Designing a nanobody against a Flavobacterium protein

The target is a T9SS type A sorting domain-containing protein from Flavobacterium.

Target sequence: MNRTQVNTNFYTIYPNPSNNIVNIDLKDQENQPEKRATITGELFDMMGQSKSKVEISNNKATFSVRGLNKGIYVLKIHINDKVESHQIAVE

Starting nanobody, numbered sequentially along its chain: QVQLQESGGGLVQAGGSLRLSCAASGNTFSRNLMGWYRQAPGKEREFVAAISSGGRTNYADSVKGRFTISRDNAKNTVYLQMNSLKPEDTAVYYCASGFPDYWGQGTQVTVSS

Folding the sequences together gives this model.
């Protein structure tokens, strides 16, 4: 019986911090989400406001943080009904 | 599962100081974004301060320069030092973990004029 609290991330996010472009890329080629999964990323500020939204295709995506206020953001990556979260610094 | 317990709230005169603490239990505290939010009567919950797992901080404009968030990963505890308190800072203060995925029960801060 597996633990329900394991938080395993599929993606790496770089650069972090960023002042321009952020990349979403597969961390490990041998550990991938399902091929048919719908995968989206959404960036939220500390107030819970959505600042960017992107479709992740072929385990890759990019988005811009240009013009966002300096601070901490959270990128949520939805993989069907699962969510992985990343702390993104914008400077 | 993360459980969060706030402490350190109370009644203080304007211009005074308080230090809030949030003790976390659970197995991933050091990797979590930690934060403080507050809710005044009749208002929506608002962001106050956050500290990343790497120690970067972020503050709401209304508290910048007066409040300081810090964390002690060895004690699984996050702190909010509140200086130069104003009546407008009166609220229930909530500790939060993740985005935020987990919330404490809150501690009342009341700033009298």
């Amino acid at each position: 019986m597996n633990r329900t609290q394991v938080n395993t991330n599929f993606y790496t996010i770089y650069p972090n911090p960023s002042n321009n472009i952020v990349n979403i890329d597969l961390k490990d080629q041998e550990n991938q989400p399902e091929k048919r999964a719908t995968i989206t990323g959404e960036l939220f500020d500390m107030m819970g406001q959505s600042k960017s939204k992107v479709e992740i295709s072929n385990n890759k995506a990019t988005f811009s943080v240009r013009g966002l206020n300096k601070g901490i953001y959270v990128l949520k990556i939805h993989i069907n009904d699962k969510v992985e979260s990343h702390q993104i610094a914008v400077e | 599962q993360v459980q969060l317990q706030e402490s350190g709230g109370g009644l203080v005169q304007a211009g005074g100081s308080l230090r809030l603490s949030c003790a976390a239990s659970g197995n991933t505290f050091s990797r979590n974004l930690m934060g403080w939010y507050r809710q005044a009567p009749g208002k929506e919950r608002e962001f106050v301060a956050a500290i990343s797992s790497g120690g970067r901080t972020n503050y709401a404009d209304s508290v910048k320069g007066r409040f300081t968030i810090s964390r002690d990963n060895a004690k699984n505890t996050v702190y909010l030092q509140m200086n130069s308190l104003k009546p407008e800072d009166t609220a229930v203060y909530y500790c939060a973990s993740g985005f935020p995925d987990y919330w404490g029960q809150g501690t009342q801060v009341t700033v009298s004029s």

All structures here are computed, and the effects on binding are estimates that no experiment has tested.

1. What happens when the starting nanobody receives L33->Q, N58->Y and D101->W? Together they are expected to reduce affinity greatly. In the starting design, L33 in CDR1 rests against target M46, I72 and Q87. Binder N58 in CDR2 lies on target G71 and I72 and hydrogen bonds to the latter's backbone, while D101 in CDR3 grazes target K76. The candidate has no reliable modeled placement, so the loss cannot be traced to one replacement. The starting design remains the current lead.

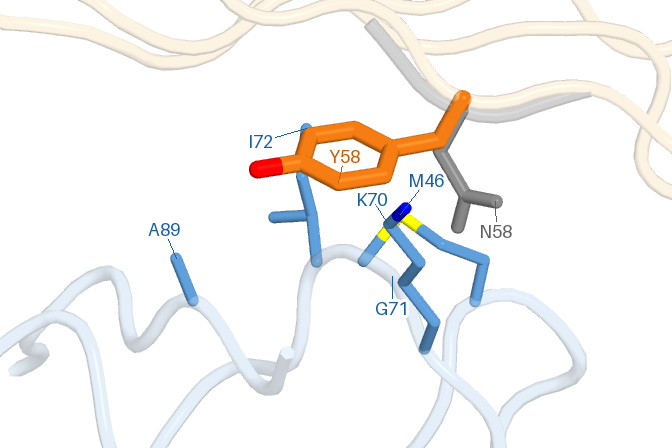
N58->Y is laid onto the earlier design's pose, with the old side chain gray, the new one orange and target residues, including G71 and I72, blue. Dashes in these pictures mark polar contacts in a single prediction; the text counts only contacts that most of the models share.

2. How does R56->G in CDR2 affect binding? It is expected to reduce affinity and is not kept. The arginine lies against target P17 and A89, whereas glycine only brushes target I72. Binder N58 also loses its hydrogen bond to the target backbone. Removing the long side chain probably costs contact surface and may loosen the neighboring part of the loop.

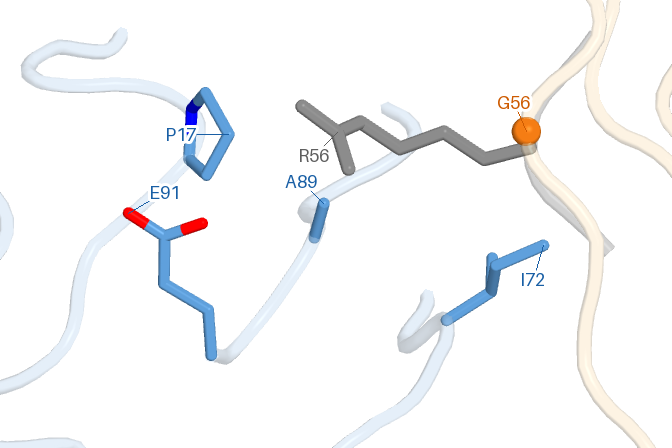
R56->G is shown with target P17, I72, A89 and E91.

3. What comes of combining N58->R, D101->P and Y102->D? A large reduction in affinity is expected, and the current lead stands. Of the original residues, N58 is the most engaged, at target G71 and I72, while binder Y102 has no consistent partner. The candidate cannot be positioned with confidence. Arginine may crowd the interface, or proline may distort CDR3, but there are no dependable new contacts to support either idea.

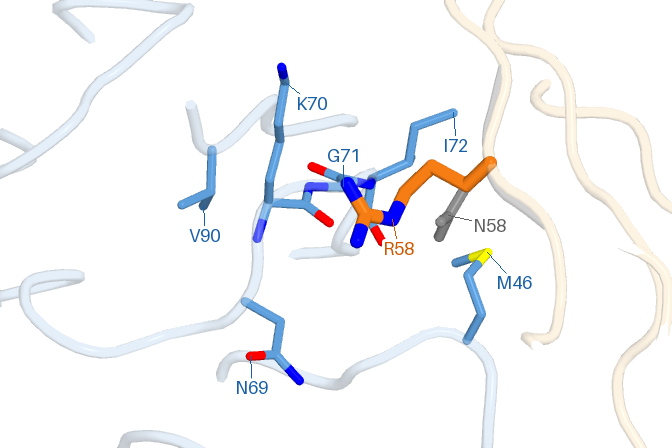
N58->R is overlaid on the earlier pose near target K70, G71 and I72.

4. How does a candidate with L33->Y, N58->H and D101->H fare? It is expected to have much lower affinity and is set aside. Rings replace the leucine and asparagine that sit against target I72, as well as the aspartate near target K76. Their bulk may be hard to accommodate, although no trustworthy binding arrangement emerges to show where the trouble lies.

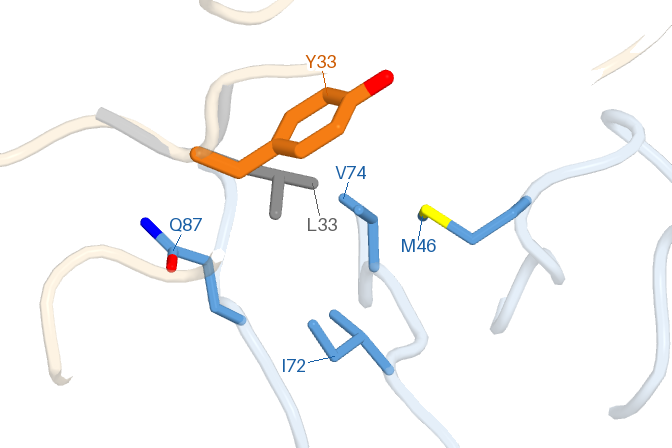
L33->Y is superimposed on the earlier pose beside target M46, I72, V74 and Q87.

5. What does L33->H do alone? This replacement is expected to reduce affinity sharply, so leucine stays. With histidine in place of the side chain that meets target M46, I72 and Q87, the nanobody's placement becomes uncertain. Methionine and isoleucine offer a greasy surface that plausibly suits leucine better than a polar ring. The earlier candidates with glutamine or tyrosine here fit that reading, though they carry other replacements too.

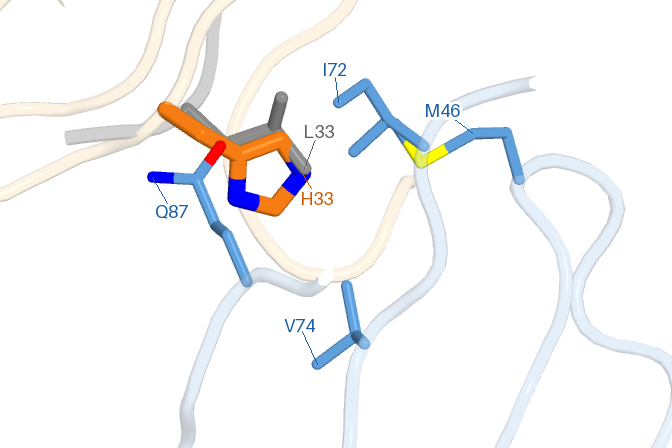
L33->H appears with target M46, I72, V74 and Q87.

6. Does reversing a charge in CDR1 with R31->D matter? Affinity is expected to stay about the same, and the current lead keeps its arginine. Either residue hydrogen bonds to target Q87 through its own backbone. Because that interaction does not use the binder's side chain, it can apparently survive even a switch from positive to negative charge.

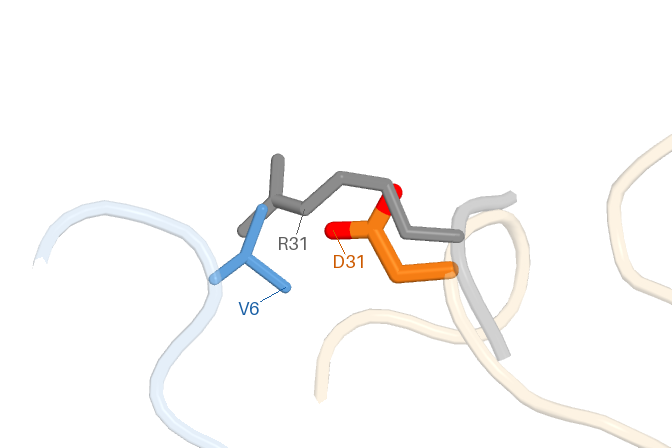
R31->D is drawn with target V6.

7. What is the effect of N58->G, F99->G and P100->G? These replacements are expected to reduce affinity greatly, and none is carried forward. Binder F99 in CDR3 had rested on target F44, V74 and K76, and binder N58 on target G71 and I72, while the proline had no lasting contact. The candidate finds no convincing pose. Lost packing and added flexibility are both plausible causes, but they cannot be separated here.

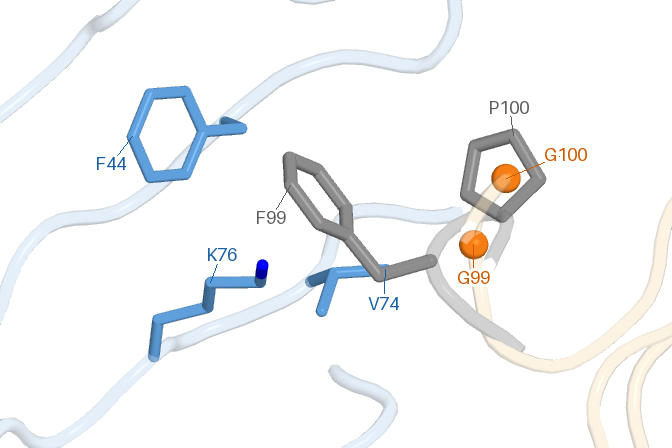
F99->G and P100->G are laid onto the earlier pose near target F44, V74 and K76.

8. What follows from F99->V in CDR3? It is expected to enhance affinity, and this candidate becomes the current lead. Valine keeps the contacts with target F44, V74 and K76 and adds a hydrogen bond between its backbone and that of target G48. Binder D101 also gains a salt bridge with target K76. The smaller hydrophobic side chain may let the loop settle so that its polar groups reach partners.

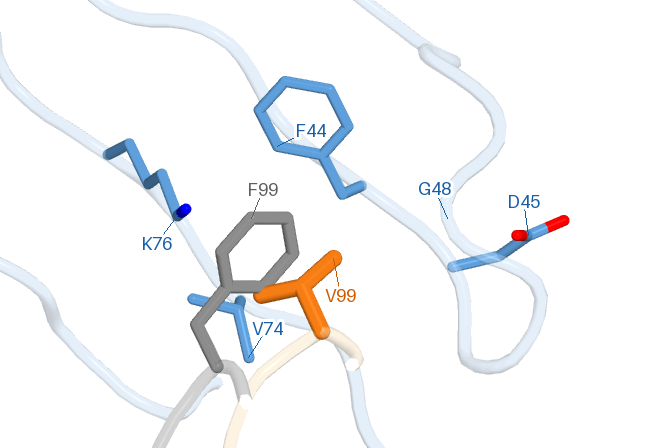
F99->V is shown among target F44, G48, V74 and K76.

9. How does the current lead respond to S53->T in CDR2? Reduced affinity is expected, so serine is retained. Serine hydrogen bonds to target Q87 through both its backbone and its side chain, but threonine keeps only the backbone bond. Its extra methyl group may turn the hydroxyl away. A salt bridge appears between binder R56 and target E91, apparently without making up the difference.

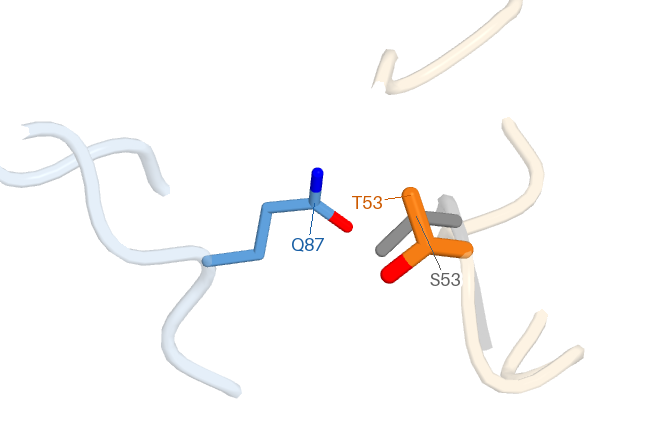
S53->T is pictured beside target Q87.

10. What do R31->K, N58->S and P100->G do together? They are expected to enhance affinity, and all three enter the current lead. Lysine preserves the backbone bond to target Q87. Serine stays against target I72 but leaves G71, and glycine gives up proline's faint contact with target M46. Nearby, binder V99 now nestles against target M46 and G48, while losing its backbone bond to G48 and its packing against K76. A more flexible CDR3 might fit better, but no single replacement can be credited.

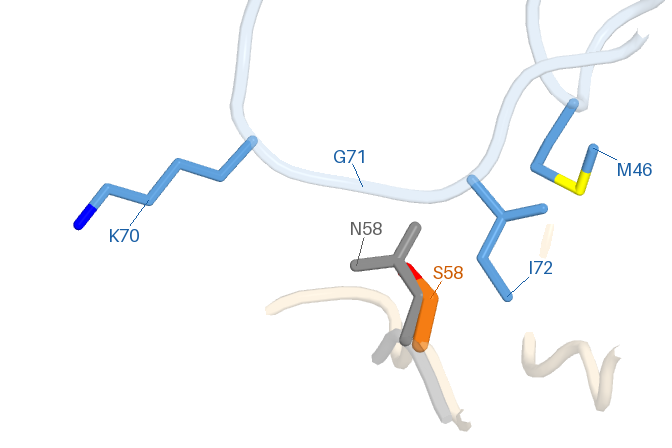
N58->S is seen with target M46, K70, G71 and I72.

11. What does S53->P change? Proline is expected to reduce affinity and is not adopted. It touches target Q87 but makes none of serine's hydrogen bonds, and the backbone bond from binder K31 to that glutamine disappears as well. Proline has neither a hydroxyl nor a backbone NH to donate. Taken with the threonine result, this suggests that the position depends on well-aligned hydrogen bonding.

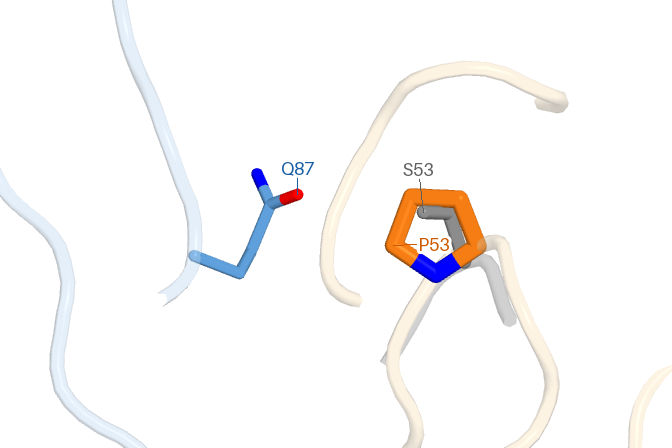
S53->P is displayed next to target Q87.

12. Where does S58->K take the design? Affinity is expected to fall steeply, leaving the current lead unchanged. Serine sits against target I72, whereas lysine meets target M46 and M47, and the nanobody shifts. Binder K31 loses its bond to target Q87, binder L33 leaves target I72, and framework residue Y37 loses its bond to the backbone of target M46. New contacts form at target I72 and K76, but the long, charged side chain seems to fit only at the expense of the established interface.

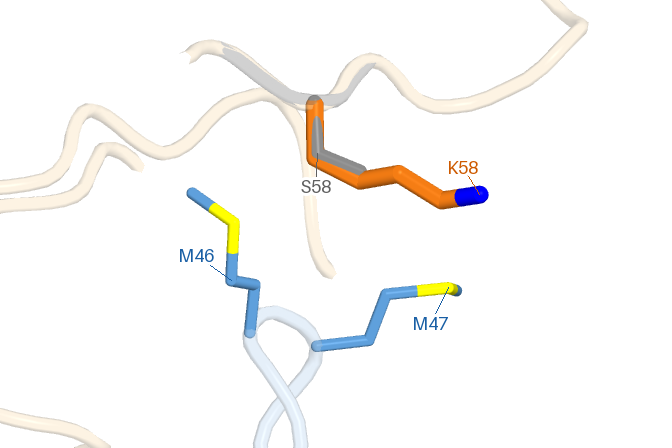
S58->K is shown near target M46 and M47, with the old binder laid onto the new pose.

13. What results from G98->N in CDR3? The replacement is expected to enhance affinity and joins the current lead. Glycine has no persistent contact, while asparagine lies against target S85 and hydrogen bonds through its backbone to target K76. Along the loop, V99 gains a backbone bond to target K76, D101 bonds to target S85, and Y102 settles against target Q5. Binder Y37 loses packing with target M46 and M47, as does binder R56 with target A89. The broader engagement of CDR3 probably outweighs these losses.

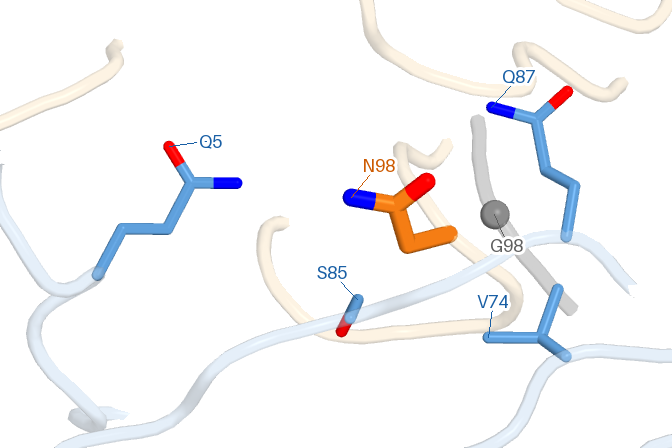
G98->N is drawn among target Q5, V74, S85 and Q87.

14. How do S53->F, G100->T and Y102->F play out? The combination is expected to reduce affinity substantially and is dropped. Binder F53 keeps the backbone bond to target Q87 but lacks serine's side-chain bond. Binder Y102 had touched target Q5 and bonded to the backbone of target R3 and Q5, whereas phenylalanine holds no stable contact. The new threonine bonds to target K76 and CDR2 gains some packing, yet binder V99 loses its bond to K76 and binder N98 leaves target S85. The missing hydroxyls are likely contributors, though neither is tested alone here.

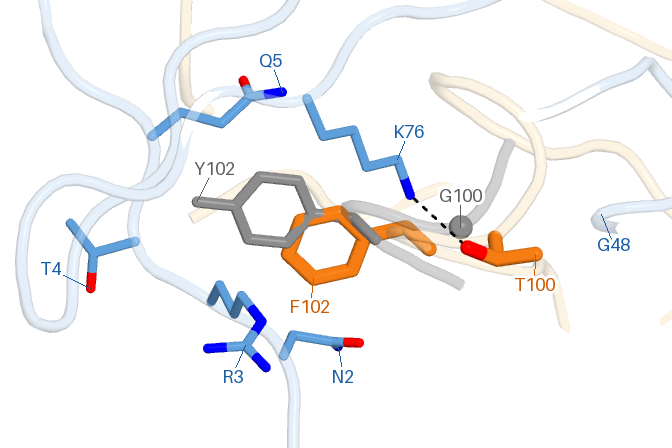
Y102->F and G100->T appear with target R3, T4, Q5, G48 and K76.

15. What difference does R56->K make? Expected affinity is essentially unchanged, and arginine remains in the current lead. Both side chains lie against target I72, presumably through their hydrocarbon stems. Alongside the earlier loss with glycine, this suggests that a long side chain is useful here, with no particular need for arginine's tip.

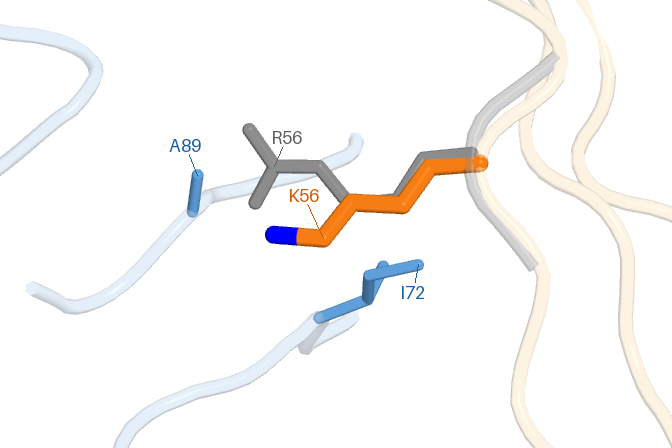
R56->K is pictured with target I72 and A89.

16. What happens with S58->T, D101->G and Y102->L? They are expected to reduce affinity greatly and are not kept. Binder S58 only skims target M46 and I72. By contrast, binder D101 forms a salt bridge with target K76, touches V83 and bonds to S85, while binder Y102 engages target R3 and Q5. Removing the carboxylate and the tyrosine plausibly releases CDR3, but the candidate's pose is too uncertain to confirm this or to exclude a role for threonine.

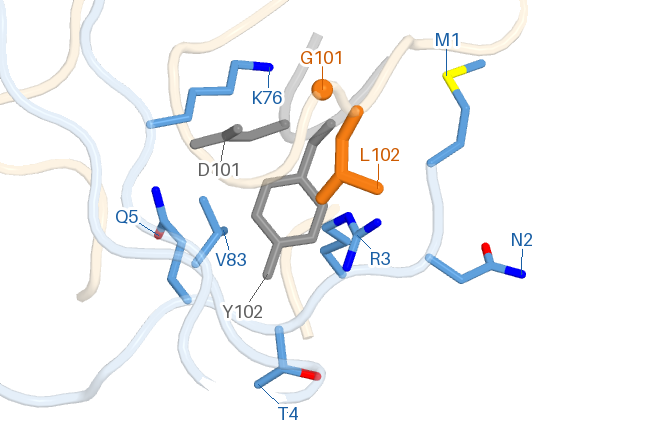
D101->G and Y102->L are overlaid on the earlier pose near target R3, Q5, K76 and V83.

The best design overall is candidate 13, which carries R31->K, N58->S, G98->N, F99->V and P100->G. Its interface is modeled with confidence, and its predicted affinity is far higher than that of the starting nanobody.

Final sequence: QVQLQESGGGLVQAGGSLRLSCAASGNTFSKNLMGWYRQAPGKEREFVAAISSGGRTSYADSVKGRFTISRDNAKNTVYLQMNSLKPEDTAVYYCASNVGDYWGQGTQVTVSS

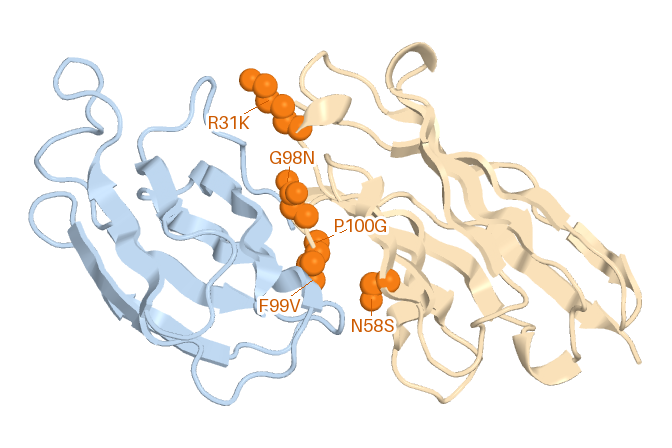
The whole final complex is shown with the target pale blue, the binder pale orange and the side chains that differ from the start as orange spheres.

The predictions favor a binder that covers the target's hydrophobic M46, M47, I72 and V74 and surrounds them with polar contacts. On the nanobody, that means leucine at 33, a compact hydrophobic valine at 99 and a long side chain such as arginine or lysine at 56. The unvaried framework takes part too, with F47 against target M46 and M47, and Y37 bonded to the backbone of target M46.

For the polar contacts, the predictions favor serine at 53 facing target Q87, and asparagine at 98 with aspartate at 101 facing target K76 and S85. Tyrosine at 102 reaches the backbone of target R3 and Q5, although the evidence for 101 and 102 comes only from combined replacements. Position 31 acts through its backbone and tolerates either charge, while 58 appears best kept small. The changes to avoid are polar or aromatic residues at 33, long or bulky ones at 58, glycine at 56, and any that remove the hydrogen bonding at 53, 101 or 102.